The binder covers a stretch of strands and loops on a DUF4352 domain-containing protein from Corynebacterium, together with an extended segment near its N-terminus. This surface mixes hydrophobic side chains with charged and polar ones. All structures here are models, and the effects on binding are computed estimates that no experiment has tested.

Target sequence: MQKTKNSLRLATAGLATVAALSGIGGAVGAATAQEEIDQDFSHAAASNQADYDLEPYFQTSGAKAKGFAGTVVLKLKNVGSQRYYQDYPLTTFRINVKTDKGPEGVDRLITPRGMNGAHIFDEGFDPETSTRTFTVTLSNPINAGDTATVAALDFGDGNTKEGRLYNYLEVTQTGRHKEDTATANDEQVDSREHTVTDTGKKNEGLF

The starting design is a 77-residue minibinder: EIETFEVELEDDHAEEVFIIALTFTLFLLDDGSSDANIERSVSYLLLDNLPKKEAKRLYKIAFKIGKKMKKAKDAAQ

This is the structural model for those sequences.
Amino acid sequence: MQKTKNSLRLATAGLATVAALSGIGGAVGAATAQEEIDQDFSHAAASNQADYDLEPYFQTSGAKAKGFAGTVVLKLKNVGSQRYYQDYPLTTFRINVKTDKGPEGVDRLITPRGMNGAHIFDEGFDPETSTRTFTVTLSNPINAGDTATVAALDFGDGNTKEGRLYNYLEVTQTGRHKEDTATANDEQVDSREHTVTDTGKKNEGLF
Amino acid sequence: EIETFEVELEDDHAEEVFIIALTFTLFLLDDGSSDANIERSVSYLLLDNLPKKEAKRLYKIAFKIGKKMKKAKDAAQ
Repeated sequence: MQKTKNSLRLATAGLATVAALSGIGGAVGAATAQEEIDQDFSHAAASNQADYDLEPYFQTSGAKAKGFAGTVVLKLKNVGSQRYYQDYPLTTFRINVKTDKGPEGVDRLITPRGMNGAHIFDEGFDPETSTRTFTVTLSNPINAGDTATVAALDFGDGNTKEGRLYNYLEVTQTGRHKEDTATANDEQVDSREHTVTDTGKKNEGLF
Repeated sequence: EIETFEVELEDDHAEEVFIIALTFTLFLLDDGSSDANIERSVSYLLLDNLPKKEAKRLYKIAFKIGKKMKKAKDAAQ
């Protein structure tokens, strides 16, 4: 039957294993080895646990659609022992989108969205540093041991008039709980080293 | 065991927005987010990009499918 509209077919069979999510788990997710899911927390609790400690990382989907080059989310795991929340200063993160490969000083379409009550503000693109910057401000607490998705970036087509552009992200916590001294895991956290797929496998972190 | 769905979409734009909406739904389900937080986050995406009637229809579908996919994922682990 000819489509009068688009018809998208999906299946529930083993989200982690699945042909039905080939659009979501695309070429990237399918190529990733299963054993990387078993990468038990690189942050297993063998170390002294801080009271207040948020660990940012990124998650992406391999979903493919026309006009949709990729989506990456900022996730925050509370690896501290205490619930993470403060009225003032509010918990904030700075996301820098930088050029990994391609023309310098060239912006691209990036659509930001706040998630779980967080606000995201587009600080704009700086052609001298080839960096687009976003600020994420939380409004909701994160309980100890919990993970929260707080922001999403949708990347448009990376082909520009100046050439093909590939981007990566760096995130730094810029507003922290007054007693949060745990900075080892929240400065310039690089998507090329800290991105997982929707099945938990490592991803190269380029968009 | 394997359940399949067909989702009717008006055009390529609606299909793109729906795939993103389902993706966000799955990310939030993986976090254990409340139904209210998922609805708020995903509904704003859909309403910003699609007519109200279509956005409401697609949210219900994304949530339904997302929960079934999450359940299947949890059962496989």

The binder's single strand pairs with the target's N-terminal segment around Asn6, Leu8 and Leu10. Its first helix crosses target Phe68, Val73 and Met115, its second lies beside target Arg113 and Asn116, and its third covers target Leu10 and Leu15. Each variant mutates the current lead, initially the starting design.

The first variant has asparagine in place of strand residue Glu8, which grazes target Lys5 and Asn6, and histidine in place of first-helix Thr23, which grazes target Ser61 and Ala63. Carrying both, the binder is predicted to bind worse, and the lead stands. No reliable binding geometry emerges, so the cause is unclear.

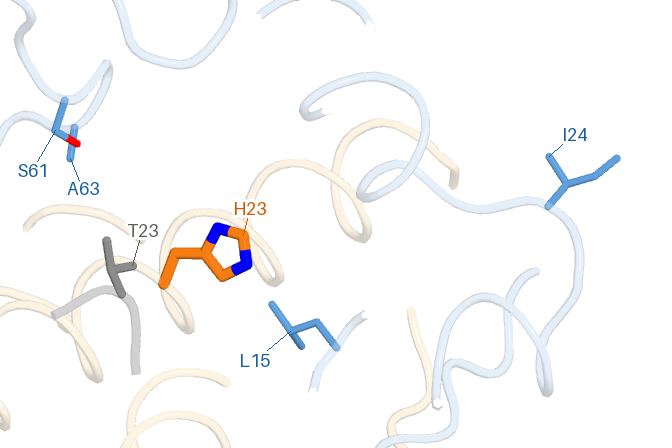
Histidine in place of Thr23 near target Ser61 and Ala63, with the old side chain gray, the new orange and the target blue. These views use one predicted model apiece and draw its polar contacts as dashes; the discussion ignores those that don't recur across predictions.

Next come serine in place of Asn49 in the second helix and glutamate in place of Lys68 in the third. The originals only brush target Arg113 and Thr12, respectively. Predicted recognition is far poorer, and both mutations are dropped. The binder cannot be placed with confidence, which such marginal contacts do not explain.

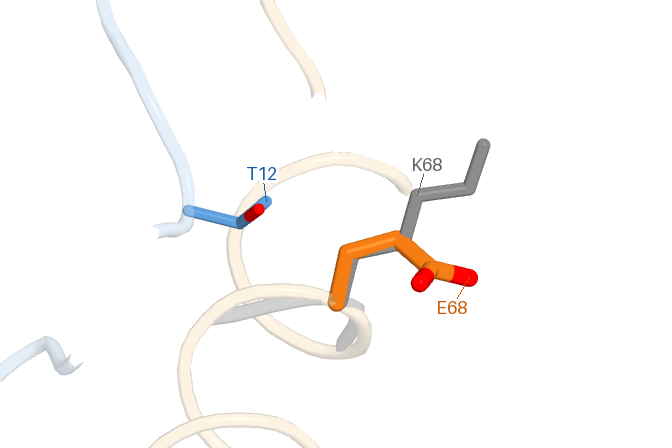
Glutamate in place of Lys68 near target Thr12, overlaid on the earlier pose.

Histidine in place of Glu3 is paired with serine in place of Tyr44. Glu3, in a loop, makes backbone hydrogen bonds with target Thr12, while second-helix Tyr44 has no lasting contact. Predicted affinity is higher, and this becomes the current lead. Histidine keeps those bonds and serine has no steady partner, leaving the gain unexplained.

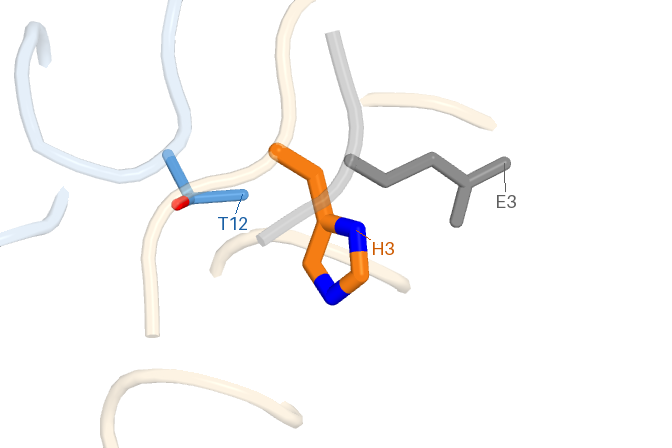
Histidine in place of Glu3 beside target Thr12.

Tyrosine in place of Phe24 alters a first-helix ring that rests against target Thr71, Arg113, Met115 and Ala152. The binder is predicted to bind far better, and the mutation is kept. The ring retains the last three contacts and adds a hydrogen bond to target Asp154, probably the main benefit, since tyrosine offers a hydroxyl while preserving aromatic packing. Elsewhere, binder Asp30 and Ser44 gain hydrogen bonds to target Gln59 and Arg113, while binder Ser41 loses its bond to target Asn116.

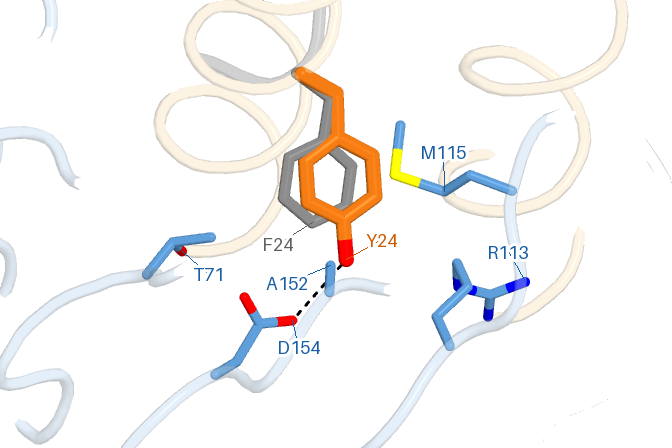
Tyrosine in place of Phe24 among target Thr71, Arg113, Met115, Ala152 and Asp154.

Lysine in place of Phe27 accompanies leucine in place of Gln77. First-helix Phe27 lies against target Gln59, Thr60, Ser61 and Val73, with a backbone hydrogen bond to target Lys75. Terminal Gln77 has no stable partner. Modelled recognition is far poorer, so the lead is unchanged. No dependable pose is found, but putting a charge where a ring was packed is a plausible cause.

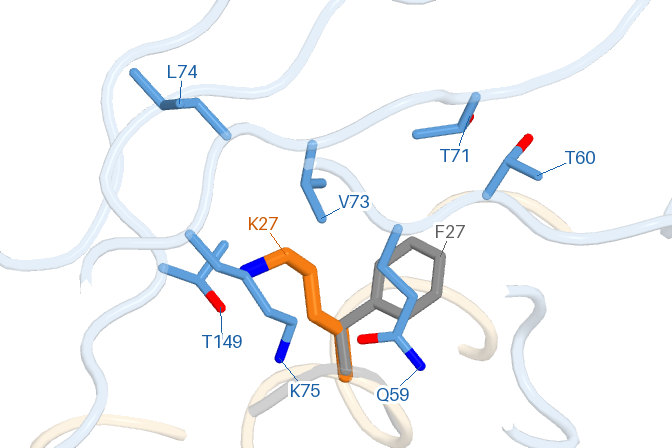
Lysine in place of Phe27 near target Gln59, Val73 and Lys75, overlaid on the earlier pose.

Phenylalanine in place of Ile19 enlarges a first-helix side chain touching target Leu8 and Ala65. Computed affinity is lower, and isoleucine stays. The ring meets target Ala63, Lys64 and Ala65 but leaves Leu8. The pose shifts, and binder Glu10 loses its salt bridge to target Lys5, suggesting that the ring is too bulky here.

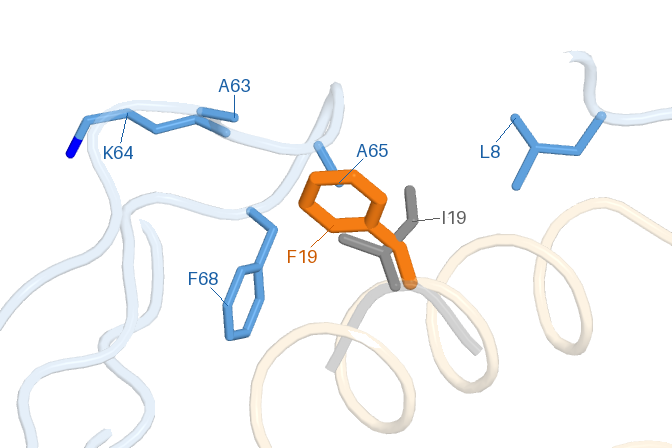
Phenylalanine in place of Ile19 near target Leu8, Ala63, Lys64 and Ala65.

Serine in place of Leu9 comes with threonine in place of the unengaged Gln77. Strand residue Leu9 pairs with the backbone of target Asn6 and touches target Leu8. The binder is expected to bind worse, and neither mutation is kept. Serine hydrogen-bonds to target Asn6, but the backbone pairing and hydrophobic contact disappear, probably loosening the strand. Binder Thr77 remains unengaged.

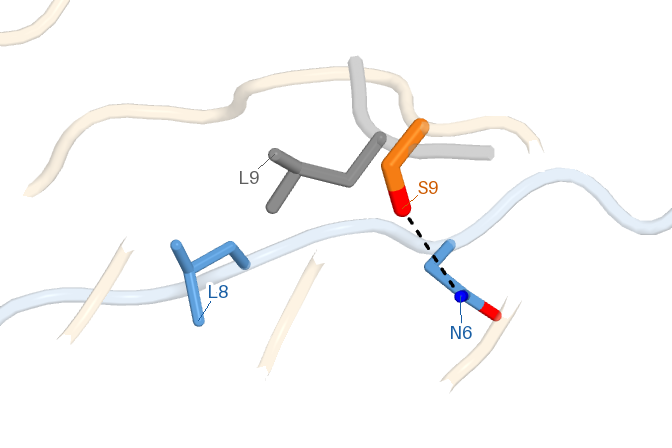
Serine in place of Leu9 beside target Asn6 and Leu8.

Another variant has isoleucine in place of Phe27, the ring spanning target Gln59 to Ser61 and Val73, and alanine in place of second-helix Leu45, which touches target Arg113. Predicted recognition is poorer, and the lead holds. Alanine still touches that arginine, while isoleucine contacts only target Val73 and Thr149. Losing the broad ring may be responsible, though the mutations are not separated.

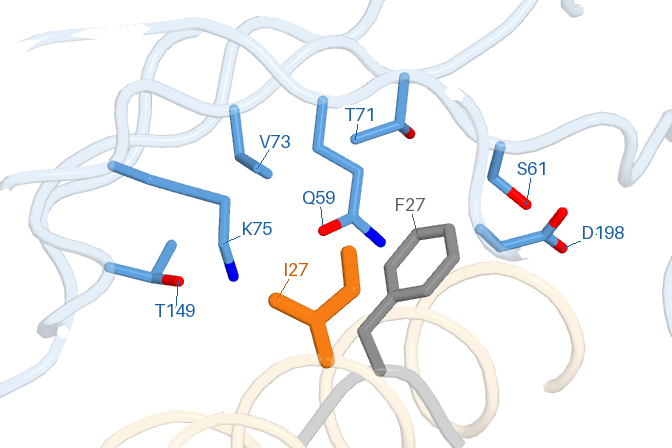
Isoleucine in place of Phe27 near target Gln59, Ser61, Val73 and Thr149.

Aspartate in place of Phe5 joins alanine in place of Ile20. From the strand, Phe5 covers target Leu10 and Thr12, and from the first helix, Ile20 meets target Phe68 and Asp154. Predicted affinity is far lower, and both are discarded. Aspartate preserves only the backbone pairing, and alanine scarcely reaches target Phe68. Lost nonpolar packing at either site could explain the drop.

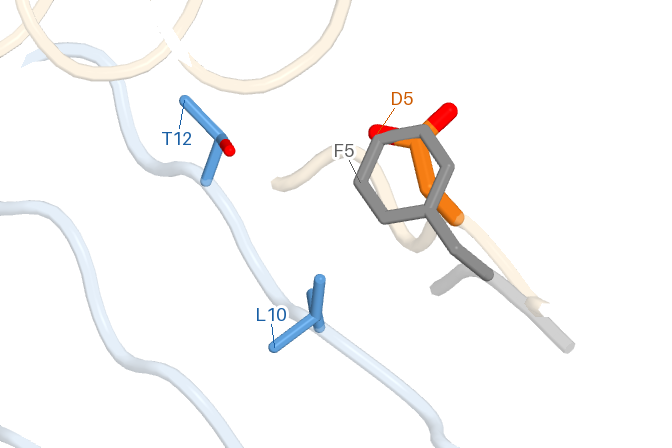
Aspartate in place of Phe5 beside target Leu10 and Thr12.

Isoleucine in place of Val7, a strand residue paired with target Leu8, comes with valine in place of Tyr24, the ring bonded to target Asp154. The binder is predicted to bind far worse, leaving the lead as it is. Isoleucine keeps the pairing and adds contact with target Leu10, but valine merely brushes target Met115. Losing tyrosine's packing and hydrogen bond is the likelier cause.

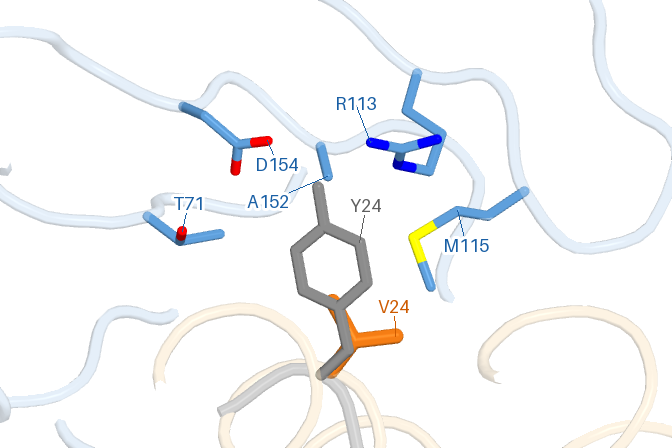
Valine in place of Tyr24 near target Met115, Ala152 and Asp154.

Asparagine in place of Ser41 changes a second-helix residue that just reaches target Met115 and Asn116. Modelled recognition improves, making this the current lead. Asparagine rests against the methionine and hydrogen-bonds to both backbone and side chain of target Asn116. Its longer amide apparently spans a gap that serine bridges unreliably.

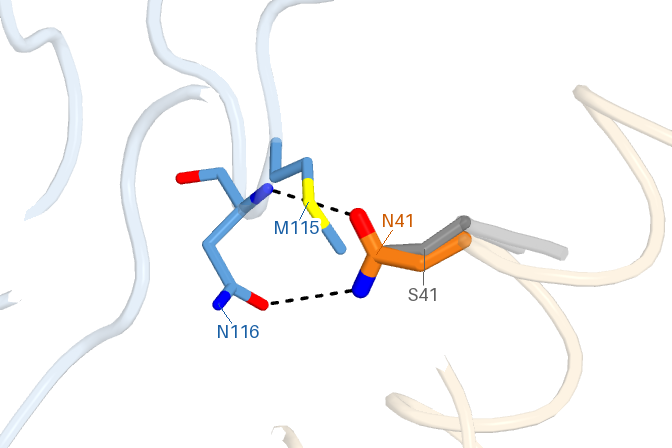
Asparagine in place of Ser41 beside target Met115 and Asn116.

Glutamate in place of Ser44 and tyrosine in place of Leu45 both face target Arg113, which the serine hydrogen-bonds and the leucine touches. Predicted affinity is similar, and the current lead is retained. Tyrosine maintains the packing, while glutamate hardly reaches the arginine: opposite charges do not guarantee a salt bridge.

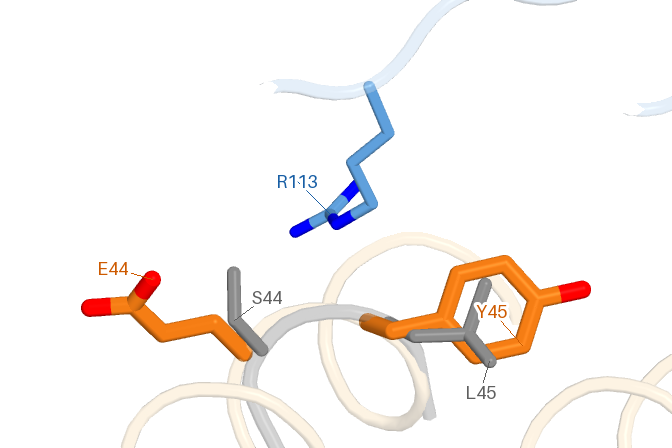
Glutamate in place of Ser44 and tyrosine in place of Leu45 around target Arg113.

Leucine in place of Asp48 alters a second-helix residue salt-bridged to target Arg113. The binder is expected to bind worse, so aspartate stays. Leucine finds no lasting contact, and binder Ser44 also loses its bond to the arginine, suggesting that the salt bridge supports a small polar network.

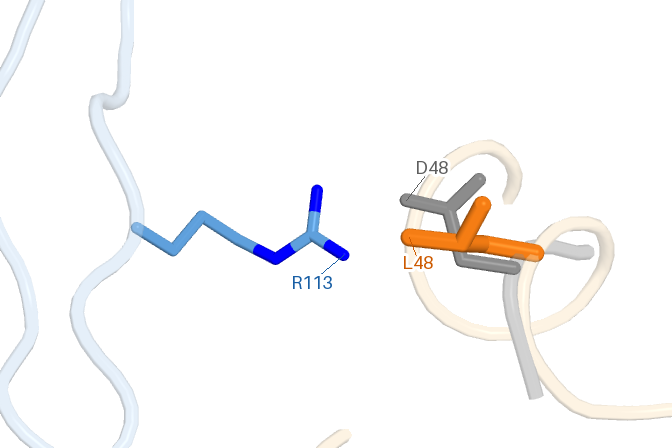
Leucine in place of Asp48 near target Arg113.

Leucine in place of Phe18 is combined with histidine in place of Asn37. First-helix Phe18 touches target Leu8 and Leu10, and second-helix Asn37 hydrogen-bonds to target Asn116. Predicted recognition is poorer, and neither is adopted. The replacements only graze target Leu8 and Asn116, respectively, so either loss may matter.

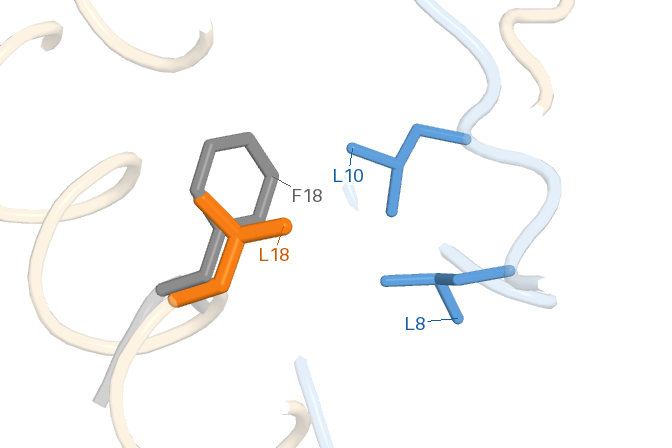
Leucine in place of Phe18 near target Leu8 and Leu10.

Arginine in place of Glu16 is tried with tyrosine in place of Leu45. First-helix Glu16 lies against target Ala65 and Phe68, and binder Leu45 against target Arg113. Computed affinity is higher, and both mutations enter the current lead. The new residues keep the same partners, while the binder's strand gains contacts with target Lys5 and Arg9. Arginine's long, flat-tipped side chain may suit the target's ring, but neither mutation is tested alone.

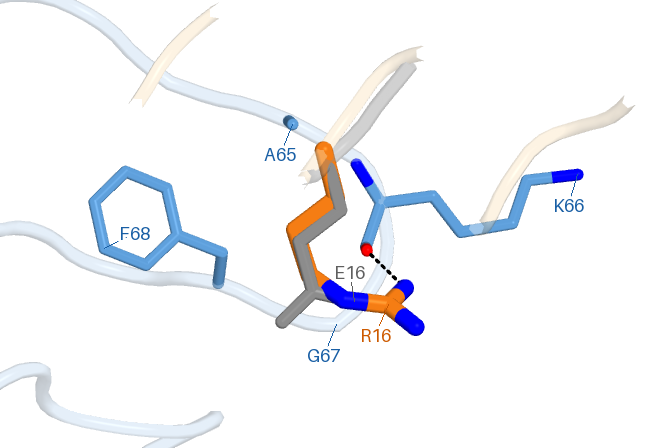
Arginine in place of Glu16 beside target Ala65, Lys66, Gly67 and Phe68.

Lysine in place of Ile20 and asparagine in place of Asp30 both alter the first helix, where the isoleucine touches target Phe68 and Asp154 and the aspartate hydrogen-bonds to target Gln59. The binder is predicted to bind worse, and both are set aside. Lysine forms a salt bridge with target Asp154 but leaves Phe68, and asparagine loses the hydrogen bond. The new charge pair seemingly cannot repay these losses.

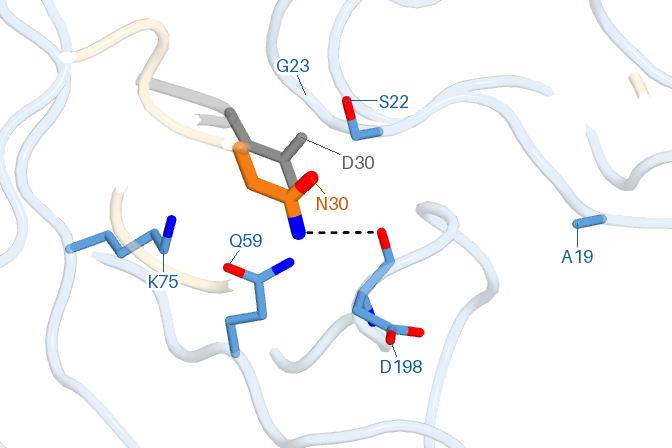
Asparagine in place of Asp30 near target Gln59, Lys75 and Asp198.

The best design overall carries His3, Arg16, Tyr24, Asn41, Ser44 and Tyr45, and is predicted to bind far better than the start, with a confidently modelled interface.

Its sequence: EIHTFEVELEDDHAERVFIIALTYTLFLLDDGSSDANIERNVSSYLLDNLPKKEAKRLYKIAFKIGKKMKKAKDAAQ

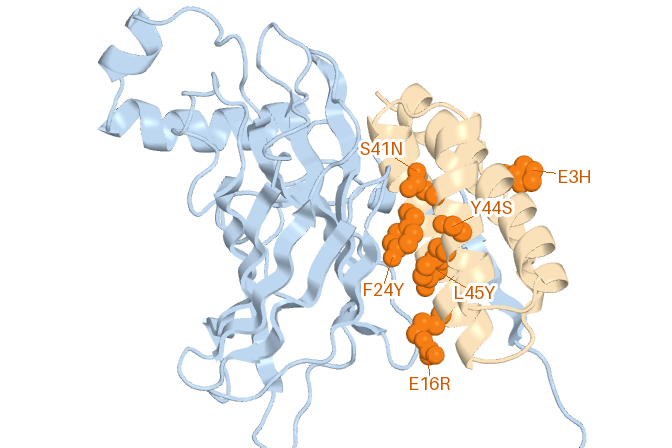
The final complex, with the target pale blue, the binder pale orange and side chains that differ from the start as orange spheres.

The predictions favor a binder that combines close packing with well-placed polar groups. Single mutations give the clearest evidence: tyrosine at 24 to reach target Asp154, asparagine at 41 for target Asn116, aspartate at 48 for target Arg113, and isoleucine rather than a bulky ring at 19.

Paired mutations suggest, less directly, keeping the binder's strand paired and hydrophobic at Phe5 and Leu9, its first helix aromatic at Phe18 and Phe27 and aliphatic at Ile20, and its hydrogen bonds from Asp30 and Asn37. The models disfavor shrinking these packed side chains or replacing them with charged ones, even where a new salt bridge forms.